The binder covered a surface of an archaeal tributyrin esterase made mostly of loops. Exposed methionines and phenylalanines lay among polar and charged side chains, with a basic helix along one edge.

Target sequence: MKEYVIDAKDMDSKELNRTIKKQAAFHDKLIINNPESRHNVCAGLTEDICVEINGSAGYFAGTMVNGPKIHVTGNAGWFAGDNMAKGELIIEGTAGDGAGQGIYGGTVIVKGSTGSRTGEIMKGGTVIIGGNSGYMTGLLMMGGKLIILGDVTDDVGESIMRGTIYVLGDVKSLGKNAVMEKTTLKDQKELKEILTKYGFELTDIDYTNFKKIVNMQ

Starting design, a 69-residue minibinder: MDELYEEVDAELDRLAKILKELFSDGDDGIEEKVDKALLNFYEGTKNNGDVEKVEEDFDEVVDEFWKLL

The two are predicted to dock like this:
């Protein structure tokens, strides 16, 4: 395994991301120290590489990725994992608005809470939020799975067209064209498999307590 | 419907800005290719209006953007 360490301390976001892109072609793992909330970290990576970001990222962490597995040990800003086609983004802390916006595939995980519009316009893939999610969770969702382990607020699934939103916590209100259904045994099995894979293994989860939100078709 | 178009357009504008700022050196043709893809989206989608068309054109522009990476 070829590892490479990048110290971002004296780099701006453009320098950091060009360095990441360059080094991704020659290594199996990149370790980024001192990210200090720089924006666009790992933007546009298409390599099947592992990236460890030791600290917090800013806006658009892991935007437009196709293949990498990215791990942020701190927080992220708005639009974490935006437009992912393939790969994995794991944020150990919180993220801002628009986590998983527009993803087509892959998996975006925020272990903490997120802001508004989580999974907005997502077309496929999986977004998992370990904490709470804000206003208009799943706005204009076109496909994929959006899994929230905490509470959601107003207008969940606003104008949802396809895909499924699962909420373990409380749902304050549904958005336009959204309806709540009971989970099936298949839903519950799939949720258990997914959540176990990513380390959400608390043994007292009653998977029958998930609310399932879909287009009211 | 207008809501979907607006959100998709905003997303494509954000992606285009990222591509131009991070991956273009000014004379490598990336900015022109990004602008052409956006123009094709604007002309093809704004006049046709239905959800399925917006979704298809969104995918097509994103595919063009991926070719630049």
């Amino acid at each position: 395994m070829k590892e490479y360490v990048i110290d971002a301390k004296d780099m701006d976001s453009k320098e950091l991301n060009r360095t990441i892109k360059k080094q991704a072609a020659f290594h199996d793992k990149l370790i980024i120290n001192n990210p200090e909330s720089r924006h666009n970290v790992c933007a546009g990576l298409t390599e099947d590489i592992c990236v460890e970001i030791n600290g917090s990222a800013g806006y658009f962490a892991g935007t437009m990725v196709n293949g990498p597995k990215i791990h942020v040990t701190g927080n992220a800003g708005w639009f974490a994992g935006d437009n992912m086609a393939k790969g994995e983004l794991i944020i150990e802390g919180t993220a801002g608005d628009g986590a998983g916006q527009g993803i087509y595939g892959g998996t975006v995980i925020v272990k903490g809470s997120t802001g508004s519009r989580t999974g907005e316009i997502m077309k496929g893939g999986t977004v998992i939020i370990g904490g709470n999610s804000g206003y208009m969770t799943g706005l204009l969702m076109m496909g994929g799975k959006l899994i929230i382990l905490g509470d959601v607020t107003d207008d969940v699934g606003e104008s949802i067209m396809r895909g499924t939103i699962y909420v373990l916590g409380d749902v304050k209100s549904l958005g336009k064209n959204a309806v709540m259904e009971k989970t099936t045994l298949k839903d519950q099995k799939e949720l258990k498999e997914i959540l176990t894979k990513y380390g959400f293994e608390l043994t007292d989860i009653d998977y029958t307590n998930f609310k399932k939100i879909v287009n009211m078709q | 419907m207008d809501e979907l178009y607006e959100e998709v357009d905003a997303e494509l504008d954000r992606l285009a800005k990222i591509l131009k700022e991070l991956f273009s050196d000014g004379d490598d043709g990336i900015e022109e290719k990004v602008d052409k893809a956006l123009l094709n989206f604007y002309e093809g989608t704004k006049n046709n209006g239905d959800v399925e068309k917006v979704e298809e054109d969104f995918d097509e522009v994103v595919d063009e953007f991926w070719k630049l990476l």

The binder's first helix laid Leu4 against target Leu140 and Met161, and Leu15 and Leu19 against Met64. Its third helix formed salt bridges to target Lys123 and Arg162, while binder Trp66 and Leu69 also closed around Met64. All structures and outcomes here came from prediction, with no affinity measured.

## Design 1

E11S, E55D and F58L together were predicted to be very harmful. In the starting design, binder Glu11 had hydrogen-bonded to target Gln101, Glu55 had paired with Arg162, and Phe58 had rested on Ile121, Lys123 and Met142. All three mutations shortened side chains, perhaps leaving those partners out of reach, but the variant had no reliable pose in which to check this.

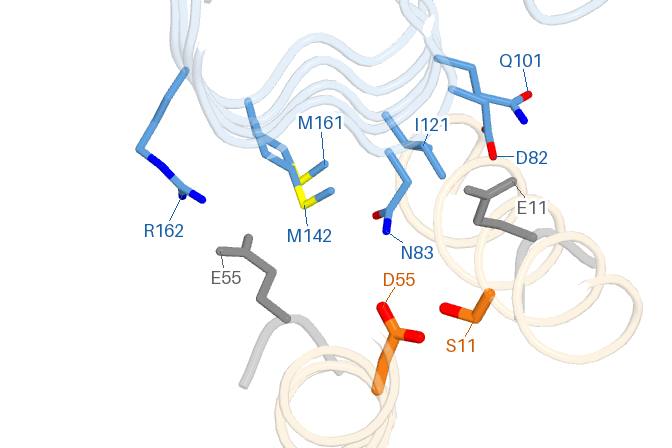
E11S and E55D overlaid on the earlier pose, with old side chains gray, new ones orange, and target residues including Gln101 and Arg162 blue. Here and below, any dashes link polar atoms that lie close in one sampled model; a bond that most other predictions lack is treated as absent in the text.

## Design 2

With E3K, L22N and F23M, the binder came out far behind the start in the prediction. Lysine at position 3 should have relieved repulsion from target Glu158. At the other end of the first helix, however, Leu22 had touched target Lys14 and Asn40, and Phe23 had covered Ala43 and Gly44. Disturbing that packing may have outweighed any relief, although the new placement was uncertain.

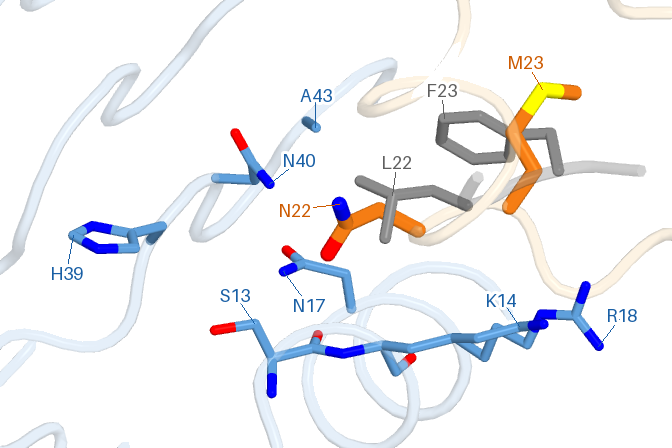
L22N and F23M overlaid near target Lys14, Asn40 and Ala43.

## Design 3

E55D alone was predicted to be harmful relative to the start. The aspartate kept the salt bridge to target Arg162 and added one to Lys123, but lost contact with Met142. Binder Phe58 also came away from Ile121 and Met142. Glutamate's extra methylene apparently supported packing worth more than a second ion pair.

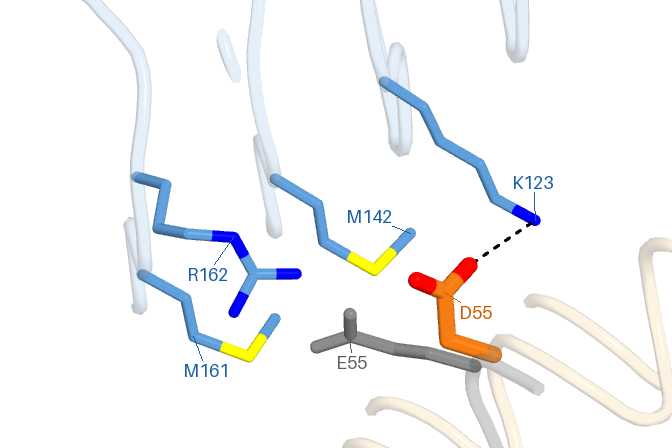
E55D with target Lys123, Met142 and Arg162.

## Design 4

The combination of I18V, D63S and W66R was predicted to be advantageous and became the running best. Near the end of the third helix, tryptophan had lain across target Thr46, Met64, Val65, Asn66 and Ala85. Arginine kept the Met64 contact and hydrogen-bonded to the backbone of Met64 and Asn83, a natural role for a long donor beside loop carbonyls.

In the first helix, Val18 retained target Phe60 and exchanged Thr63 for Asn40, while Glu3 gained a hydrogen bond to Ser159. Binder position 63 made no lasting contact before or after. Arginine seemed the likeliest contributor, but the mutations arrived together.

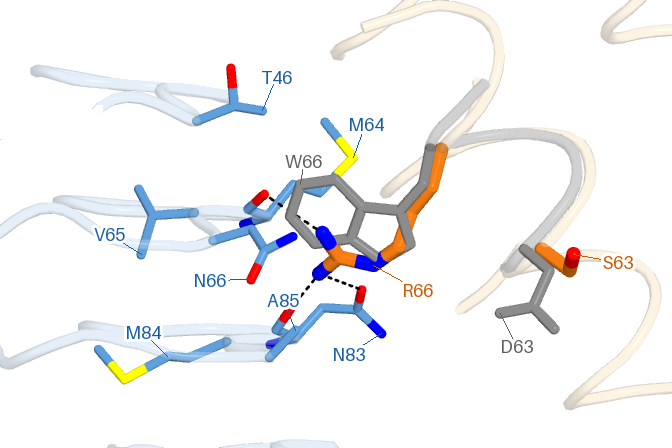
W66R and D63S with target Met64, Asn83 and Ala85.

## Design 5

R66F came out far behind the running best in the prediction, and the binder could not be placed with confidence. Phenylalanine could donate neither of arginine's hydrogen bonds to the target backbone, suggesting that they mattered. It was also smaller than the original tryptophan, so it may have offered too little packing in exchange.

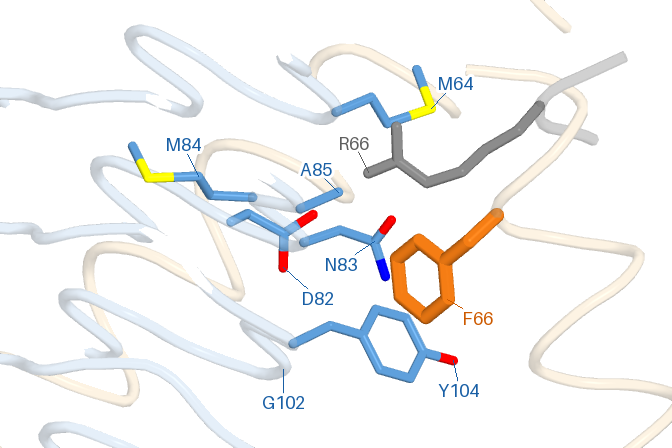
R66F overlaid near target Met64, Asn83 and Tyr104.

## Design 6

E3Y, E55D and R66M were predicted to be severely damaging, leaving no dependable pose. Methionine removed the donors at binder position 66, tyrosine replaced the glutamate bonded to target Ser159, and E55D had already been unfavorable alone. Their shares of the loss could not be separated.

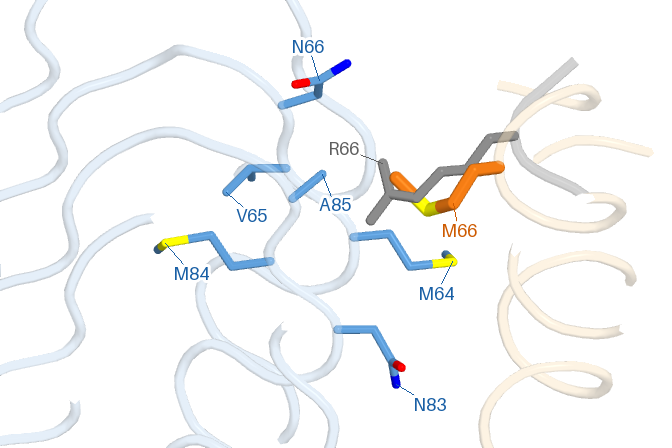
R66M with target Met64, Val65 and Asn83.

## Design 7

The single mutation L69Q was predicted to be very harmful. The binder's last residue had nestled against target Gly44 and Met64, and with glutamine there the model found no convincing arrangement. A polar amide was presumably a poor substitute on this nonpolar patch, even at the end of the chain.

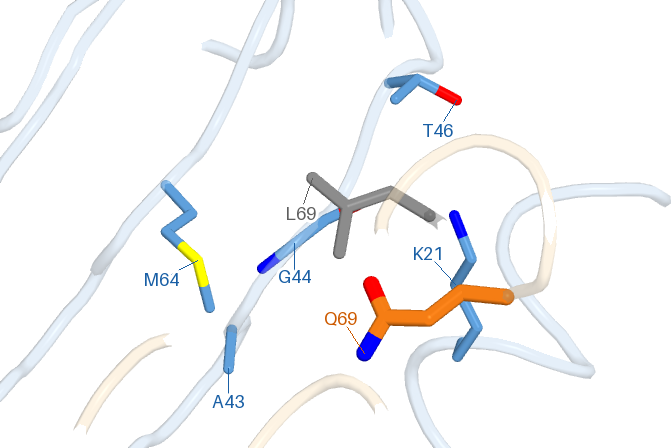
L69Q overlaid near target Gly44 and Met64.

## Design 8

Combining L22H, E55Y and D59Q put the design far behind in the prediction. Binder Glu55 and Asp59 had formed salt bridges with target Arg162 and Lys123, and both acids were now replaced by neutral residues. Histidine also replaced a leucine lying against target Lys14, Asn17 and Asn40. Lost charge pairing was a plausible cause, but the new contacts were unresolved.

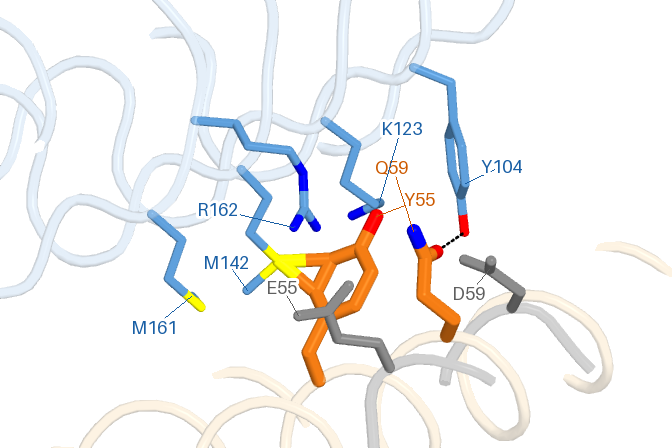
E55Y and D59Q with target Tyr104, Lys123 and Arg162.

## Design 9

L19H, S24Q and V62R were predicted to be highly damaging, with no trustworthy placement. Binder Leu19 had contacted target Met64 and Val62 had contacted Asn83, whereas Ser24, in a loop, had no consistent partner. Added polarity beside the methionine or crowding by the long arginine could have been responsible.

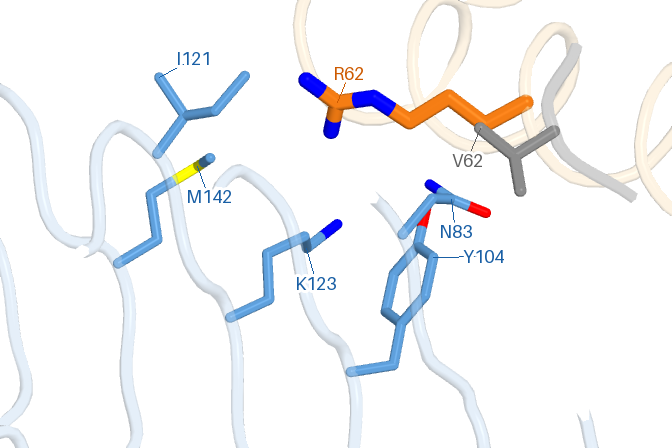
V62R overlaid near target Asn83, Tyr104 and Lys123.

## Design 10

F58Y came out ahead in the prediction and joined the mutations of design 4 in the running best. The ring, on the third helix, stayed against target Lys123 and traded Ile121 for Met142. Binder Glu11 gained contact with Asp82 and lost its hydrogen bond to Gln101. No hydrogen bond appeared for the new hydroxyl, so the contacts did not clearly explain the gain.

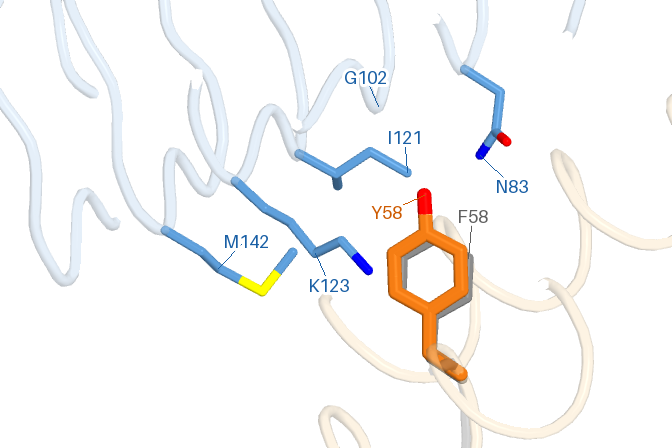
F58Y with target Ile121, Lys123 and Met142.

## Design 11

Against the new running best, E11S, L15I and L69Q were predicted to be very harmful. Binder Glu11 had hydrogen-bonded to target Asn83, and both leucines had touched Met64. No reliable complex emerged, and judging from design 7, L69Q alone might have accounted for that.

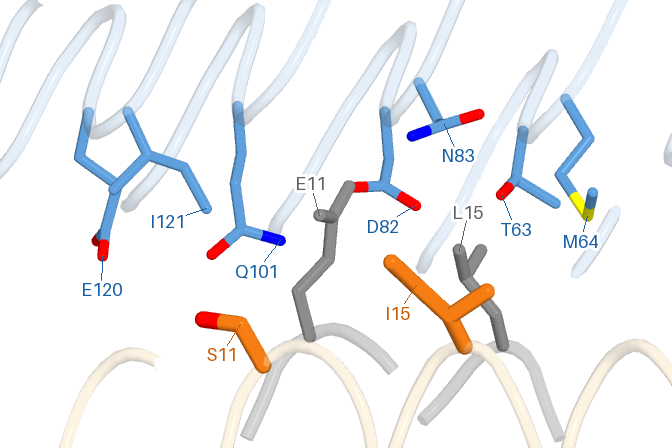
E11S and L15I overlaid near target Met64, Asp82 and Asn83.

## Design 12

E11S and L15I, this time with E43A, came out far behind in the prediction. The pose was uncertain even with binder Leu69 intact. Since Glu43, on the second helix, had made no persistent target contact, suspicion fell on the two first-helix mutations facing target Asn83.

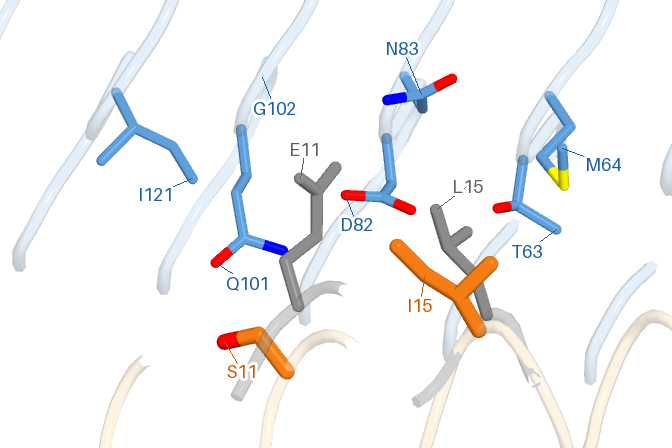
E11S and L15I overlaid near target Asn83, Gln101 and Ile121.

## Design 13

Together, V8M, E60K and L69Q were predicted to be severely damaging. Binder Val8 had only grazed target Ile121, and Glu60 had no regular partner. With no credible pose to inspect, the loss of Leu69 was the simplest explanation.

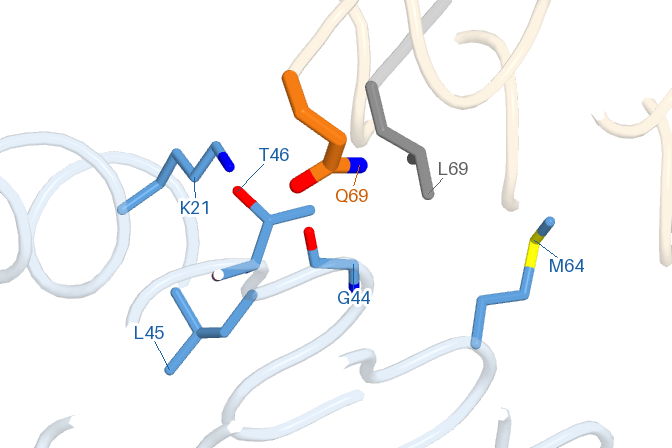
L69Q overlaid near target Gly44, Thr46 and Met64.

## Design 14

On its own, L15I was predicted to be very harmful. Leucine had reached target Met64 and Asn83, whereas isoleucine met Phe79 instead. Farther along, binder Leu22 left Asn17, and both Leu22 and Ser24 lost backbone hydrogen bonds to target Arg18. New contacts from binder Val18 to Phe60 and Asp25 to Lys14 did not compensate. Branching closer to the backbone probably changed how the first helix sat.

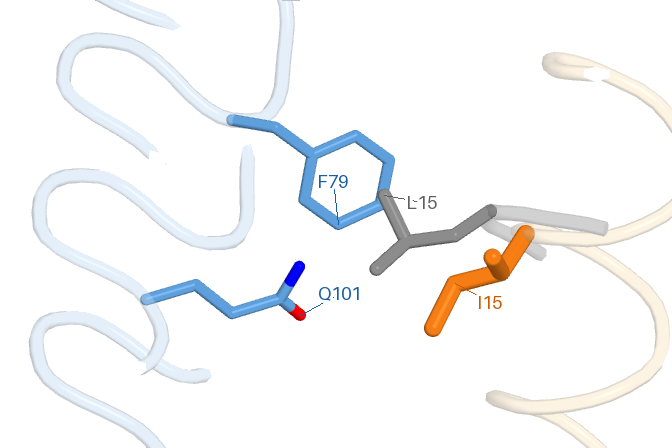
L15I near target Phe79 and Gln101, with the old binder overlaid on the new pose.

## Design 15

V8M, G49T and L69Q left the binder far behind in the prediction, its position poorly defined. Binder Gly49 lay in a loop without stable target contacts, and Val8 was marginal to the interface. Removing leucine from target Gly44 and Met64 was again the likely cause, though the other mutations may have contributed.

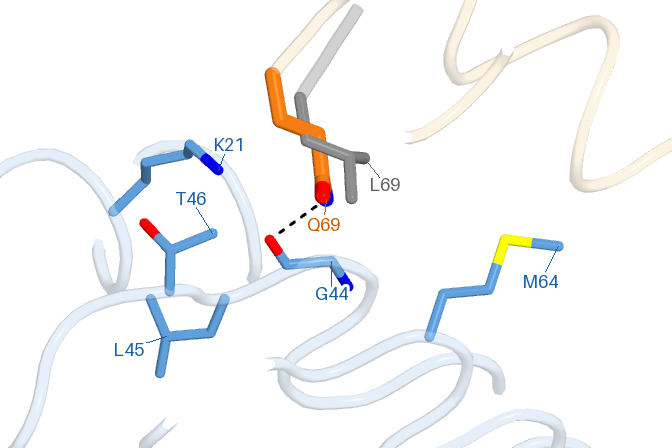
L69Q with target Gly44, Leu45 and Met64.

## What the target wanted

The overall best was design 10, which carried I18V, F58Y, D63S and W66R and came out far ahead of the start, with a confidently predicted interface.

Final sequence: MDELYEEVDAELDRLAKVLKELFSDGDDGIEEKVDKALLNFYEGTKNNGDVEKVEEDYDEVVSEFRKLL

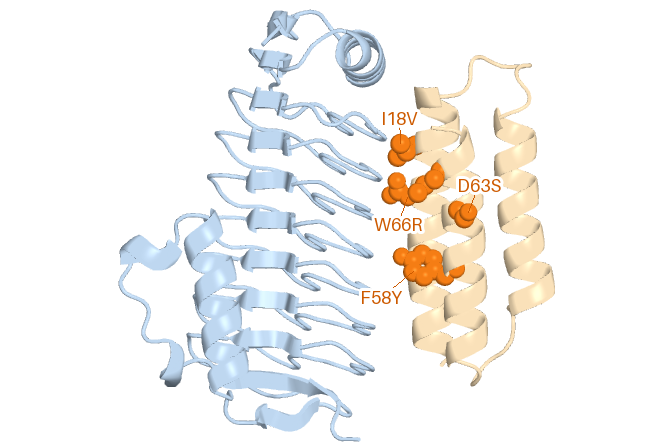
The final complex, with the target pale blue, the binder pale orange and side chains that differ from the start as orange spheres.

The predictions favored surrounding target Met64 with leucines at binder positions 15 and 69 and an arginine at 66, which in the final model hydrogen-bonded to the loop backbone, Asn83 and Tyr104. They preferred tyrosine at 58, against target Lys123 and Met142, and glutamate at 55, long enough to touch Met142 while pairing with Arg162. Keeping binder Glu11, Leu19, Leu22, Phe23 and Asp59 also looked prudent, though these were changed only in combinations.

The clearest things to avoid were isoleucine's early branch at 15, a polar amide at 69, phenylalanine at 66 and, less severely, a shorter acid at 55.